Target, a DUF6957 domain-containing protein from Pseudomonas: MSDAINTVTGLLTHAGTPSEGFTGSMEDAVATVHGGQKPFCIVAEWRIIEVDVDEAFRQFLAQDGLSPQIVYASNVLFHSLNKRQRGDWVRTTFMKSFTHGLLFESVNTLYVLMGHGTQVRGTGEAVLSIGR

Starting antibody Fv, numbered sequentially along each chain: VH: EVQLQESGPSLVKPSQTLSLTCSVTGDAINSFFWSWIRKFPGNKLEYMGYINHIGRANYHPSLKSRISITRDTSKNQYYLQLNSVTTEDTATYYCASSGVGVWGAGTTVTVSS VL: DIVLTQSPATLSVTPGDSVSLSCRASQSVNKYLHWYQQKSHESPRLLIKYATTLASGIPSRFSGSGSGTDFTLSINSVETEDFGMYFCQQGYSFPLTFGGGTKLEIK

Computed backbone of the complex, before any changes:
């Protein structure tokens, strides 16, 4: 099976495994998350990155209800607290939950994954280098 | 590239607190796990503990009563405190990125009166 | 604590020889076994991660094998820069532990 991608360029450009996200309108996406207590961010052109970690660290994440996945998205469409501008990129922290393949929850933010995206596997080193 | 550099005293007296700083450059520290590891005379390595991306630390059971690992994300630094040191704590101390394989250069700390 | 036992403690070889270093775990660590090299006056360098995966920038003469409790680091045609200490480290269960090391030295 494939090795984890160990470069930033690879993480952002490798074909990856196709994945489907939310297919409704922006208005429908907002309605899905509106009224919750957590800020939300609607993104397109996204990848779910499974981060290679030791089993011990996966277990430590699990103690906090987290797992070793993140999202990179090159196109932020909306942020409920205006912490991102339209067209910005984002790299999330570790996953708290992932509902129906379209709602990715981090500790502080709920991400709606619009349209088609991909899944890839990456090293911690490569993930740490995104944004440099 | 991520780089780590340890700093702190090279000599500490018994019963005092050892305090070390790890400065991280080339990336932000709030998105991964960061460790302290030490190497004793005689080449024995000990994983002391780590701090995760949300600031929660986990420690080797033998050190749990006297160790603290903390961080300051605004300075991109994380810290080791080891209380009540003895000569058995003489070692080279390394900071490292957990699961990534990047280590600092190390700083040698001698505990003696 | 998972104990990692490395053997031999010292391995004396001539450049060009091929060698194998052993690491045995006191209980299964699955694939979560890593190999480091440490030369005099240097910090440890990751060679092999997850038992078999060569780390970035490491020459192909290094390879790793094994799973569970028995692991081997192999160096095909040792070069003069390869002399130094070799440690295995398990990432399966906290506390993370290291083996006692194998010193690779010139014969």
């Amino acid at each position: 099976m494939s090795d984890a991608i160990n470069t930033v360029t690879g993480l952002l450009t490798h074909a990856g495994t196709p994945s489907e996200g939310f297919t409704g309108s922006m208005e429908d996406a907002v309605a899905t998350v509106h009224g919750g207590q957590k800020p939300f961010c609607i993104v397109a052109e996204w990848r779910i990155i499974e981060v290679d970690v030791d089993e011990a660290f996966r277990q430590f994440l699990a103690q906090d209800g987290l797992s070793p996945q993140i999202v990179y998205a090159s196109n932020v469409l909306f942020h409920s607290l205006n912490k991102r501008q339209r067209g910005d990129w984002v790299r999330t922290t570790f996953m708290k939950s992932f509902t129906h393949g379209l709602l990715f929850e981090s500790v502080n933010t709920l991400y709606v994954l619009m349209g088609h995206g991909t899944q890839v596997r990456g090293t911690g080193e490569a993930v740490l280098s995104i944004g440099r | 590239e991520v780089q780590l550099q340890e700093s702190g005293p090279s000599l500490v007296k018994p019963s005092q607190t050892l305090s070390l700083t790890c400065s991280v450059t080339g990336d932000a520290i709030n998105s991964f796990f960061w460790s302290w590891i030490r190497k004793f005379p005689g080449n024995k390595l000990e994983y002391m503990g780590y701090i995760n991306h949300i600031g929660r630390a986990n420690y080797h059971p033998s050190l749990k009563s006297r160790i603290s690992i903390t961080r300051d994300t605004s300075k991109n630094q994380y810290y080791l405190q080891l209380n009540s040191v003895t000569t058995e704590d003489t070692a080279t101390y390394y900071c490292a990125s957990s699961g990534v394989g990047v280590w600092g250069a190390g700083t040698t700390v001698t505990v003696s009166s | 604590d998972i104990v990692l036992t490395q053997s031999p403690a010292t391995l004396s070889v001539t450049p060009g020889d091929s060698v194998s270093l052993s690491c045995r775990a006191s209980q299964s660590v699955n694939k979560y076994l890593h190999w480091y090299q440490q030369k005099s006056h240097e910090s440890p360098r990751l060679l092999i991660k997850y038992a078999t995966t060569l780390a970035s920038g490491i020459p192909s003469r290094f390879s790793g094998s094994g799973s569970g409790t028995d692991f081997t680091l192999s160096i095909n045609s040792v070069e003069t820069e390869d002399f130094g200490m070799y440690f295995c480290q398990q990432g399966y269960s906290f506390p993370l532990t290291f083996g006692g090391g194998t010193k690779l030295e010139i014969k």

All structures and effects reported here were computed by a predictive model, and none was measured.

## Variant 1

VH received glycine in place of Asp27, tyrosine in place of Arg56 and serine in place of Asn58. Asp27 had formed a salt bridge with target Arg132, Arg56 another with target Asp64, and Asn58 had touched target Phe60.

Predicted affinity was far lower than for the starting design, which remained the incumbent. No reliable pose emerged, plausibly because both salt bridges were removed.

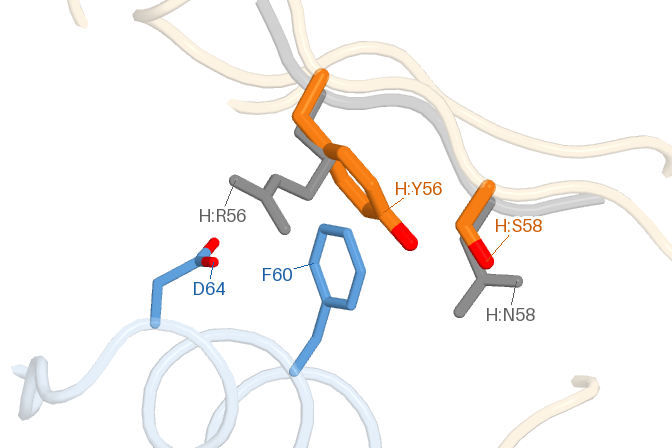
VH Arg56 to tyrosine and Asn58 to serine, overlaid on the earlier pose near target Phe60 and Asp64, with old side chains gray, new ones orange and target residues blue. These views use one predicted model apiece and draw its polar contacts as dashes; a bond that most other predictions lack is treated as absent in the text.

## Variant 2

Tryptophan went in place of VH Phe33, which lay against target Phe57 and Leu61, and tyrosine in place of VH Asn58, beside target Phe60.

Computed binding was about unchanged, so the incumbent stayed. The tryptophan also reached target Val53 and Phe94, and the tyrosine still met Phe60. VH Val100 lost some contact, perhaps offsetting the gains.

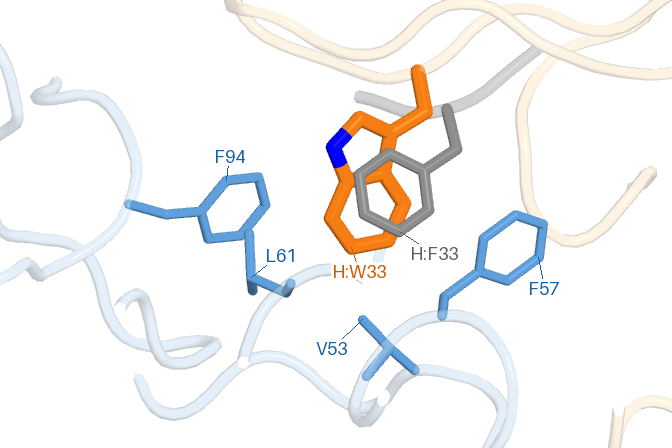
VH Phe33 to tryptophan, with target Val53, Phe57, Leu61 and Phe94.

## Variant 3

This variant had asparagine in place of VH Asp27, leucine in place of VH Asn52 and glutamate in place of VL Tyr50. The originals had engaged target Arg132, Asp64 and Asp52, respectively.

It was predicted to bind much more weakly, and its placement was uncertain. Glutamate may have been repelled by target Asp52, although the other mutations also removed polar bonds.

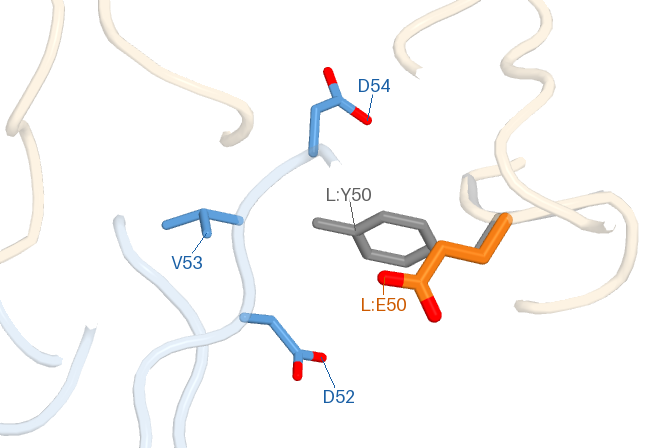
VL Tyr50 to glutamate, overlaid on the earlier pose near target Asp52, Val53 and Asp54.

## Variant 4

VH took tyrosine in place of Ser31, which hydrogen-bonded to target Arg91, and serine in place of Asn52, which touched target Phe60 and bonded to Asp64.

Predicted affinity was higher, making this the incumbent. VH Tyr31 spread across target Arg91, Thr93, Val127 and Leu128 and hydrogen-bonded to the Thr92 backbone. VH Ser52 kept the Phe60 contact, while VH Arg56 gained hydrogen bonds to target Gln63 and the Phe60 backbone. The ring probably buried more surface and the smaller serine may have given the arginine room, but neither was tested alone.

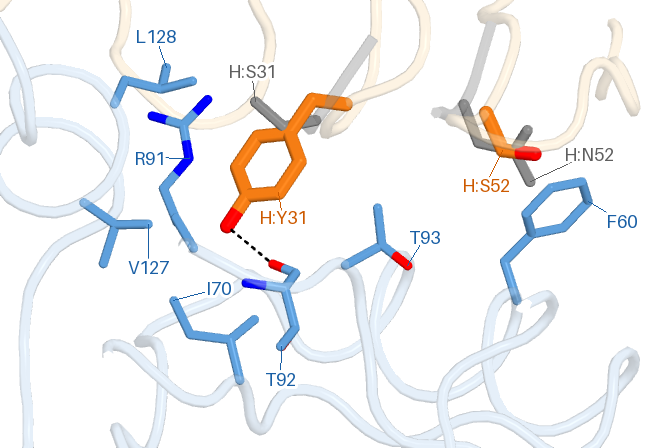
VH Ser31 to tyrosine and Asn52 to serine, with target Phe60, Arg91, Thr92, Thr93, Val127 and Leu128.

## Variant 5

Proline came in place of VH Gly26, whose backbone bonded to target Arg132, and tryptophan in place of VH Arg56, which held target Phe60, Gln63 and Asp64.

Computed binding went down sharply, leaving no dependable pose. Proline may have distorted the loop, and tryptophan could not supply the salt bridge.

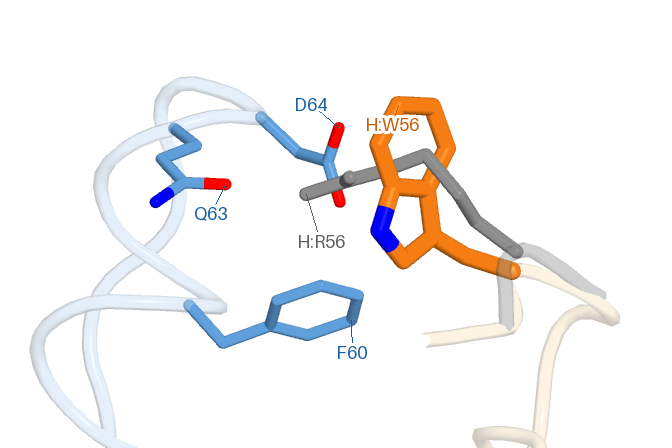
VH Arg56 to tryptophan, overlaid on the earlier pose near target Phe60, Gln63 and Asp64.

## Variant 6

The mutations were tyrosine in place of VH Arg56, the partner of target Asp64, and arginine in place of VL Tyr92, which touched target Glu55 and bonded backbone to backbone with Ala56.

The pair was predicted to be highly damaging. The model could not settle on a complex, and losing Arg56's polar network was again a likely cause.

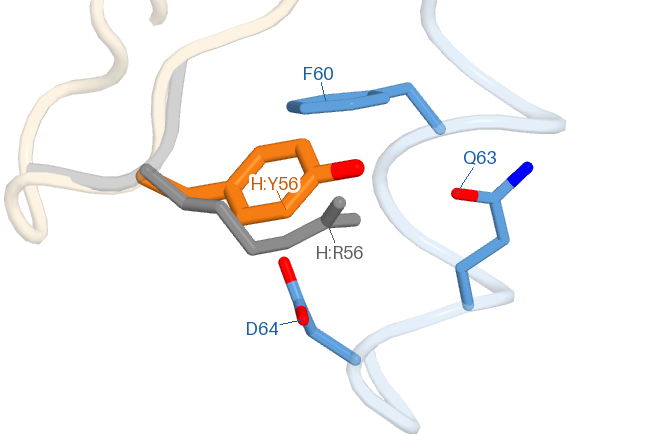
VH Arg56 to tyrosine, overlaid on the earlier pose near target Phe60, Gln63 and Asp64.

## Variant 7

Glutamate went in place of VH Asp27, then paired with target Arg91; arginine in place of VH Val100, which touched target Gly124, Glu125 and Leu128; and asparagine in place of VL Tyr50, beside target Asp52 and Val53.

This variant was predicted to bind more tightly and became the incumbent. VH Arg100 hydrogen-bonded to target Ser129 and the Leu128 backbone, despite approaching the like-charged Arg132. VL Asn50 bonded to target Asp52, and VL Lys31 gained a salt bridge there. Together these bonds apparently outweighed the salt bridges lost at VH position 27 and between VL Lys49 and target Glu125.

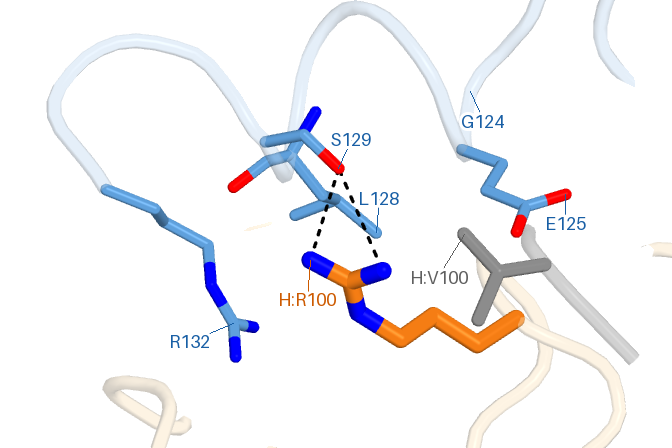
VH Val100 to arginine, with target Gly124, Glu125, Leu128, Ser129 and Arg132.

## Variant 8

Serine returned in place of VH Tyr31, which covered target Arg91 to Thr93, and aspartate went in place of VL Leu96, which touched target Phe57.

Predicted affinity was much lower, with no trustworthy pose. Serine had supported a complex in the starting design, so putting a charge against Phe57 probably added to the cost of losing the ring.

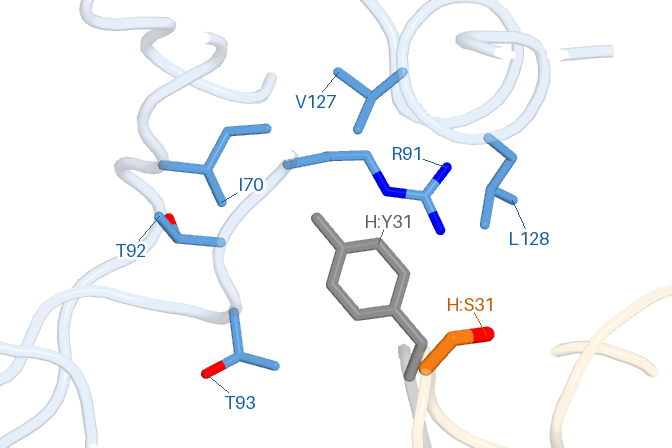
VH Tyr31 to serine, overlaid on the earlier pose near target Arg91, Thr92, Thr93, Val127 and Leu128.

## Variant 9

VH carried leucine in place of Phe32 and tryptophan in place of Tyr50. Phe32 had nestled among target Val51, Phe94, Gly124 and Leu128, and Tyr50 against target Phe57 and Phe60.

Computed binding fell steeply, and the pose was unresolved. Leucine may have underfilled one hydrophobic site, or tryptophan crowded the other.

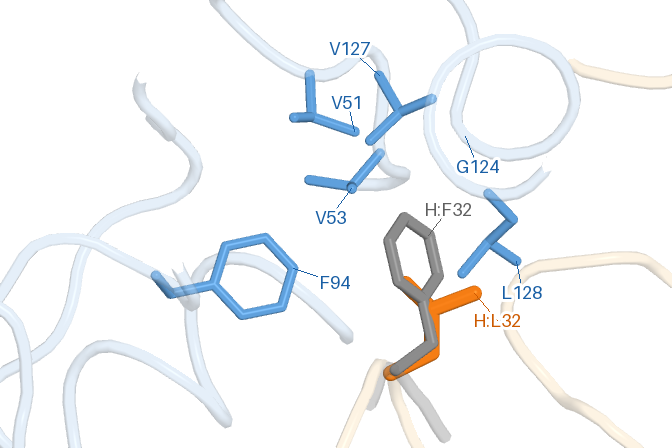
VH Phe32 to leucine, with target Val51, Phe94, Gly124 and Leu128.

## Variant 10

Leucine stood in place of VH Tyr31, which bonded to the target Thr92 backbone, and asparagine in place of VL Lys31, which paired with target Asp52.

Much weaker binding was predicted. The leucine touched target Arg91, Thr93, Phe94 and Leu128 but missed Thr92 and Val127, while the asparagine made no lasting contact. Hydrophobic contact alone seemed unable to replace the hydrogen bond and salt bridge.

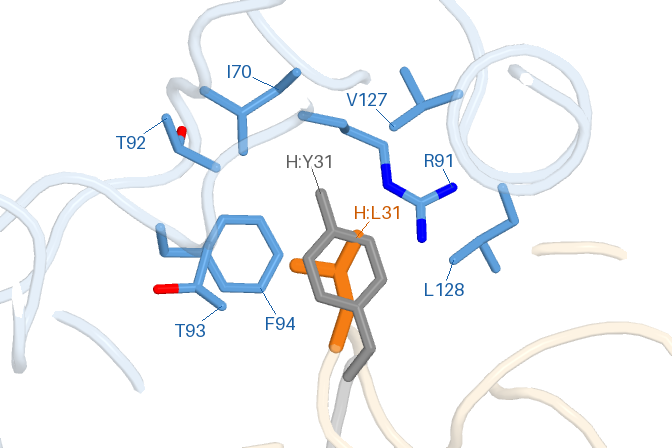
VH Tyr31 to leucine, with target Arg91, Thr92, Thr93, Phe94, Val127 and Leu128.

## Variant 11

VH received tyrosine in place of Phe33, lysine in place of Gly99 and threonine in place of Arg100. Phe33 had met target Phe57 and Leu61, Gly99 had grazed target Gly124, Glu125 and Leu128, and Arg100 had bonded to target Leu128 and Ser129.

The set was predicted to be severely damaging and gave no credible complex. A buried hydroxyl, a crowded lysine or the lost arginine bonds could each have contributed.

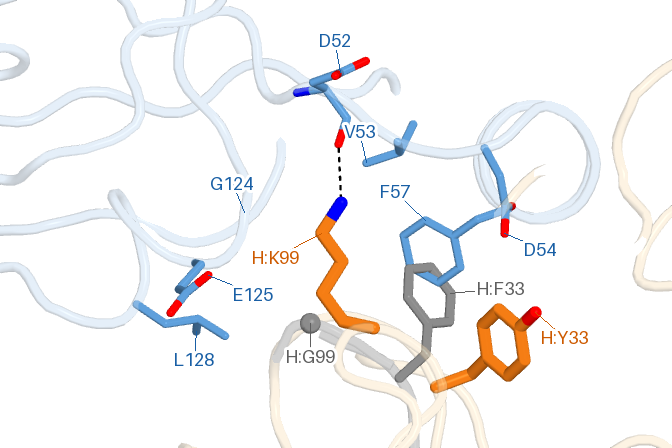
VH Phe33 to tyrosine and Gly99 to lysine, with target Asp54, Phe57, Gly124, Glu125 and Leu128.

## Variant 12

Aspartate went in place of VH Tyr50, against target Phe57 and Phe60, and leucine in place of VH Ile54, beside target Asp64.

Predicted affinity was far lower, and the docking was uncertain. A carboxylate facing two phenyl rings seemed the likelier problem, though leucine was not tested separately.

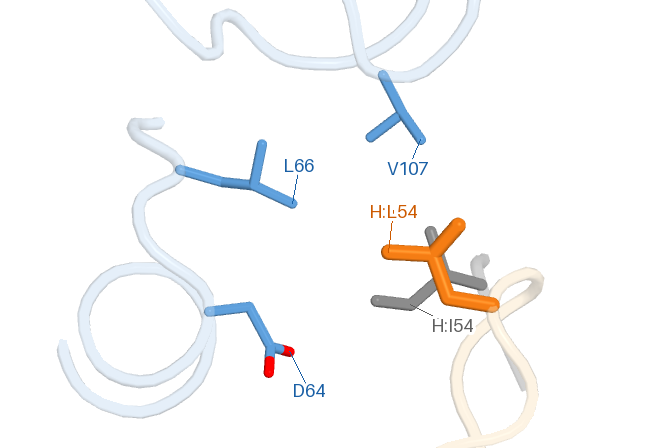
VH Ile54 to leucine, overlaid on the earlier pose near target Asp64, Leu66 and Val107.

## Variant 13

VH had arginine in place of Tyr31, which lay against target Arg91 and its neighbors, and lysine in place of Arg56, the partner of target Gln63 and Asp64.

Computed binding went down greatly, without a convincing pose. The new arginine may have repelled target Arg91, and lysine kept the charge but lacked arginine's broad hydrogen-bonding group.

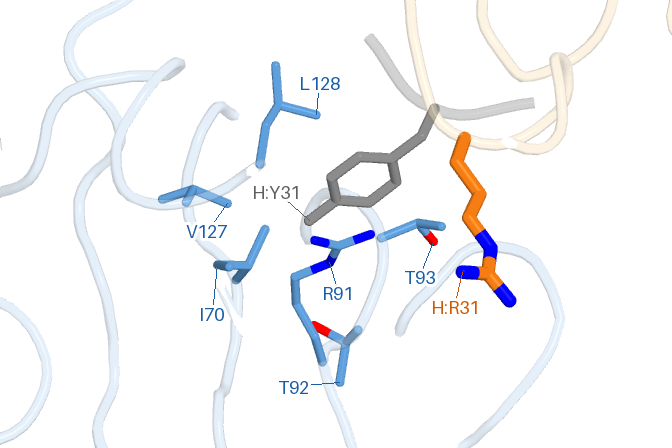
VH Tyr31 to arginine, overlaid on the earlier pose near target Arg91, Thr92, Thr93, Val127 and Leu128.

## Variant 14

Aspartate returned in place of VH Glu27, which touched target Leu128, and tyrosine went in place of VH His53, which touched target Phe94.

Computed binding went up, and this variant became the incumbent. VH Asp27 regained its salt bridge with target Arg132, VH Tyr53 contacted target Leu66, Thr93 and Phe94, and VH Phe32 reached target Val127. Both the charge pairing and the larger ring may have helped.

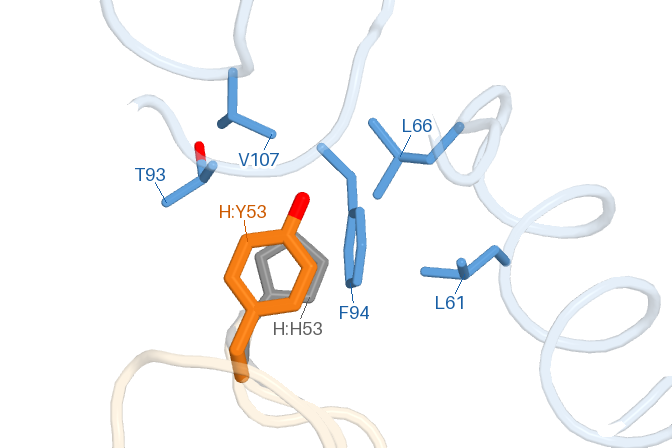
VH His53 to tyrosine, with target Leu66, Thr93 and Phe94.

## Variant 15

VH took leucine in place of Ile54 and alanine in place of Arg56, both of which had contacted target Asp64.

The variant was predicted to bind far more weakly and could not be placed reliably. Every Arg56 replacement had now accompanied a large loss, suggesting that its bonds mattered, although each came with other mutations.

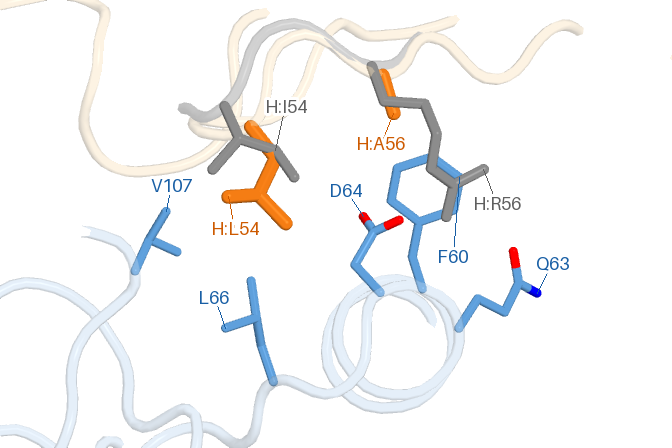
VH Arg56 to alanine and Ile54 to leucine, overlaid on the earlier pose near target Phe60, Gln63 and Asp64.

## Variant 16

Tryptophan went in place of VH Tyr31, glycine in place of VH Asn58 and tyrosine in place of VL His34. The originals had bonded to the target Thr92 backbone, touched target Phe60 and bonded to target Asp54, respectively.

Predicted affinity was much lower. VL Tyr34 kept the Asp54 bond, but the tryptophan lost target Arg91, Thr92 and Val127, and the glycine lost Phe60. Neighboring aromatic contacts also shifted, suggesting that a bigger ring could not stand in for tyrosine's shape and hydroxyl.

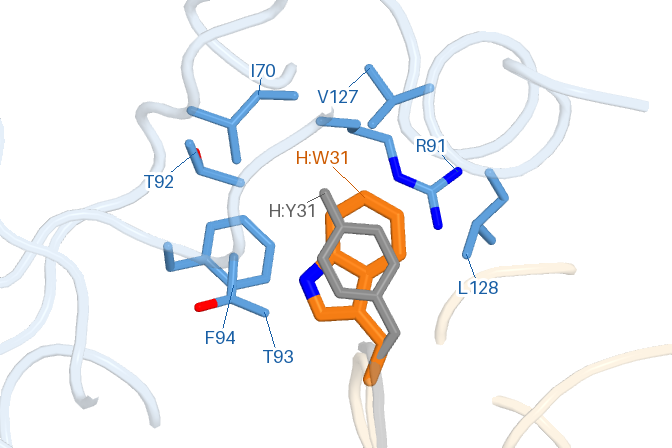
VH Tyr31 to tryptophan, with target Arg91, Thr92, Thr93, Phe94, Val127 and Leu128.

## Variant 17

Serine came in place of VH Ala28, which had no lasting target contact; glutamine in place of VH Asn58, beside target Phe60; and asparagine in place of VL Tyr92, beside target Glu55 and Ala56.

These mutations were predicted to be tolerated, with no real gain, so the incumbent stayed. The serine remained free and the glutamine still touched Phe60. VL Asn92 lost Glu55 but kept the backbone bond to Ala56, which probably mattered more than the ring.

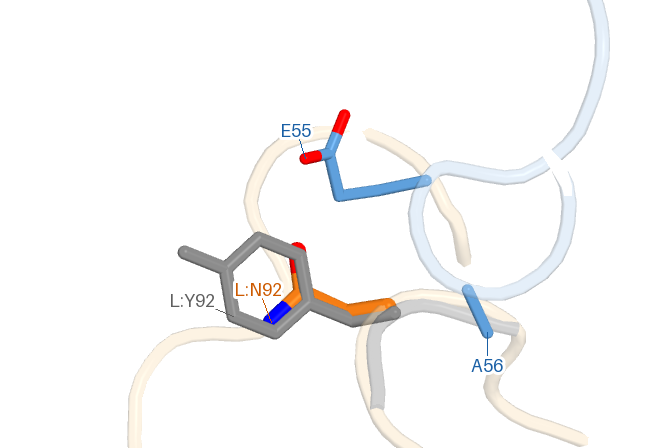
VL Tyr92 to asparagine, with target Glu55 and Ala56.

## What the predictions favored

Variant 14 was the best design, with a confidently modelled interface and far higher predicted affinity than the start. It carried VH Tyr31, Ser52, Tyr53 and Arg100, plus VL Asn50.

Final sequence: VH: EVQLQESGPSLVKPSQTLSLTCSVTGDAINYFFWSWIRKFPGNKLEYMGYISYIGRANYHPSLKSRISITRDTSKNQYYLQLNSVTTEDTATYYCASSGRGVWGAGTTVTVSS VL: DIVLTQSPATLSVTPGDSVSLSCRASQSVNKYLHWYQQKSHESPRLLIKNATTLASGIPSRFSGSGSGTDFTLSINSVETEDFGMYFCQQGYSFPLTFGGGTKLEIK

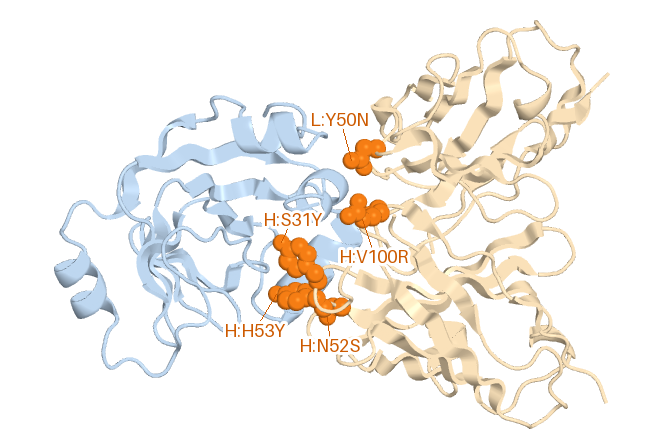
The final complex, with the target pale blue, the binder pale orange and side chains that differ from the start as orange spheres.

The predictions favored aromatic rings at VH 32, 33, 50 and 53 over the target's hydrophobic surface around Phe57, Phe60, Phe94 and Leu128, with VL Leu96 alongside. At VH 31 they favored tyrosine, which combined broad contact with a hydrogen bond to the target Thr92 backbone.

Around that core they favored matched polar partners: VH Arg56 for target Gln63 and Asp64, VH Asp27 for target Arg132, VH Arg100 for target Leu128 and Ser129, and VL Lys31 and Asn50 for target Asp52. VH 28 and VL 92 allowed some freedom, as did VH 58 when it still reached target Phe60.

Although mutations were always tested in groups, the predictions argued against replacing VH Tyr31 or Arg56, crowding VH Gly26 or Gly99, and placing acidic side chains against target Phe57, Phe60 or Asp52.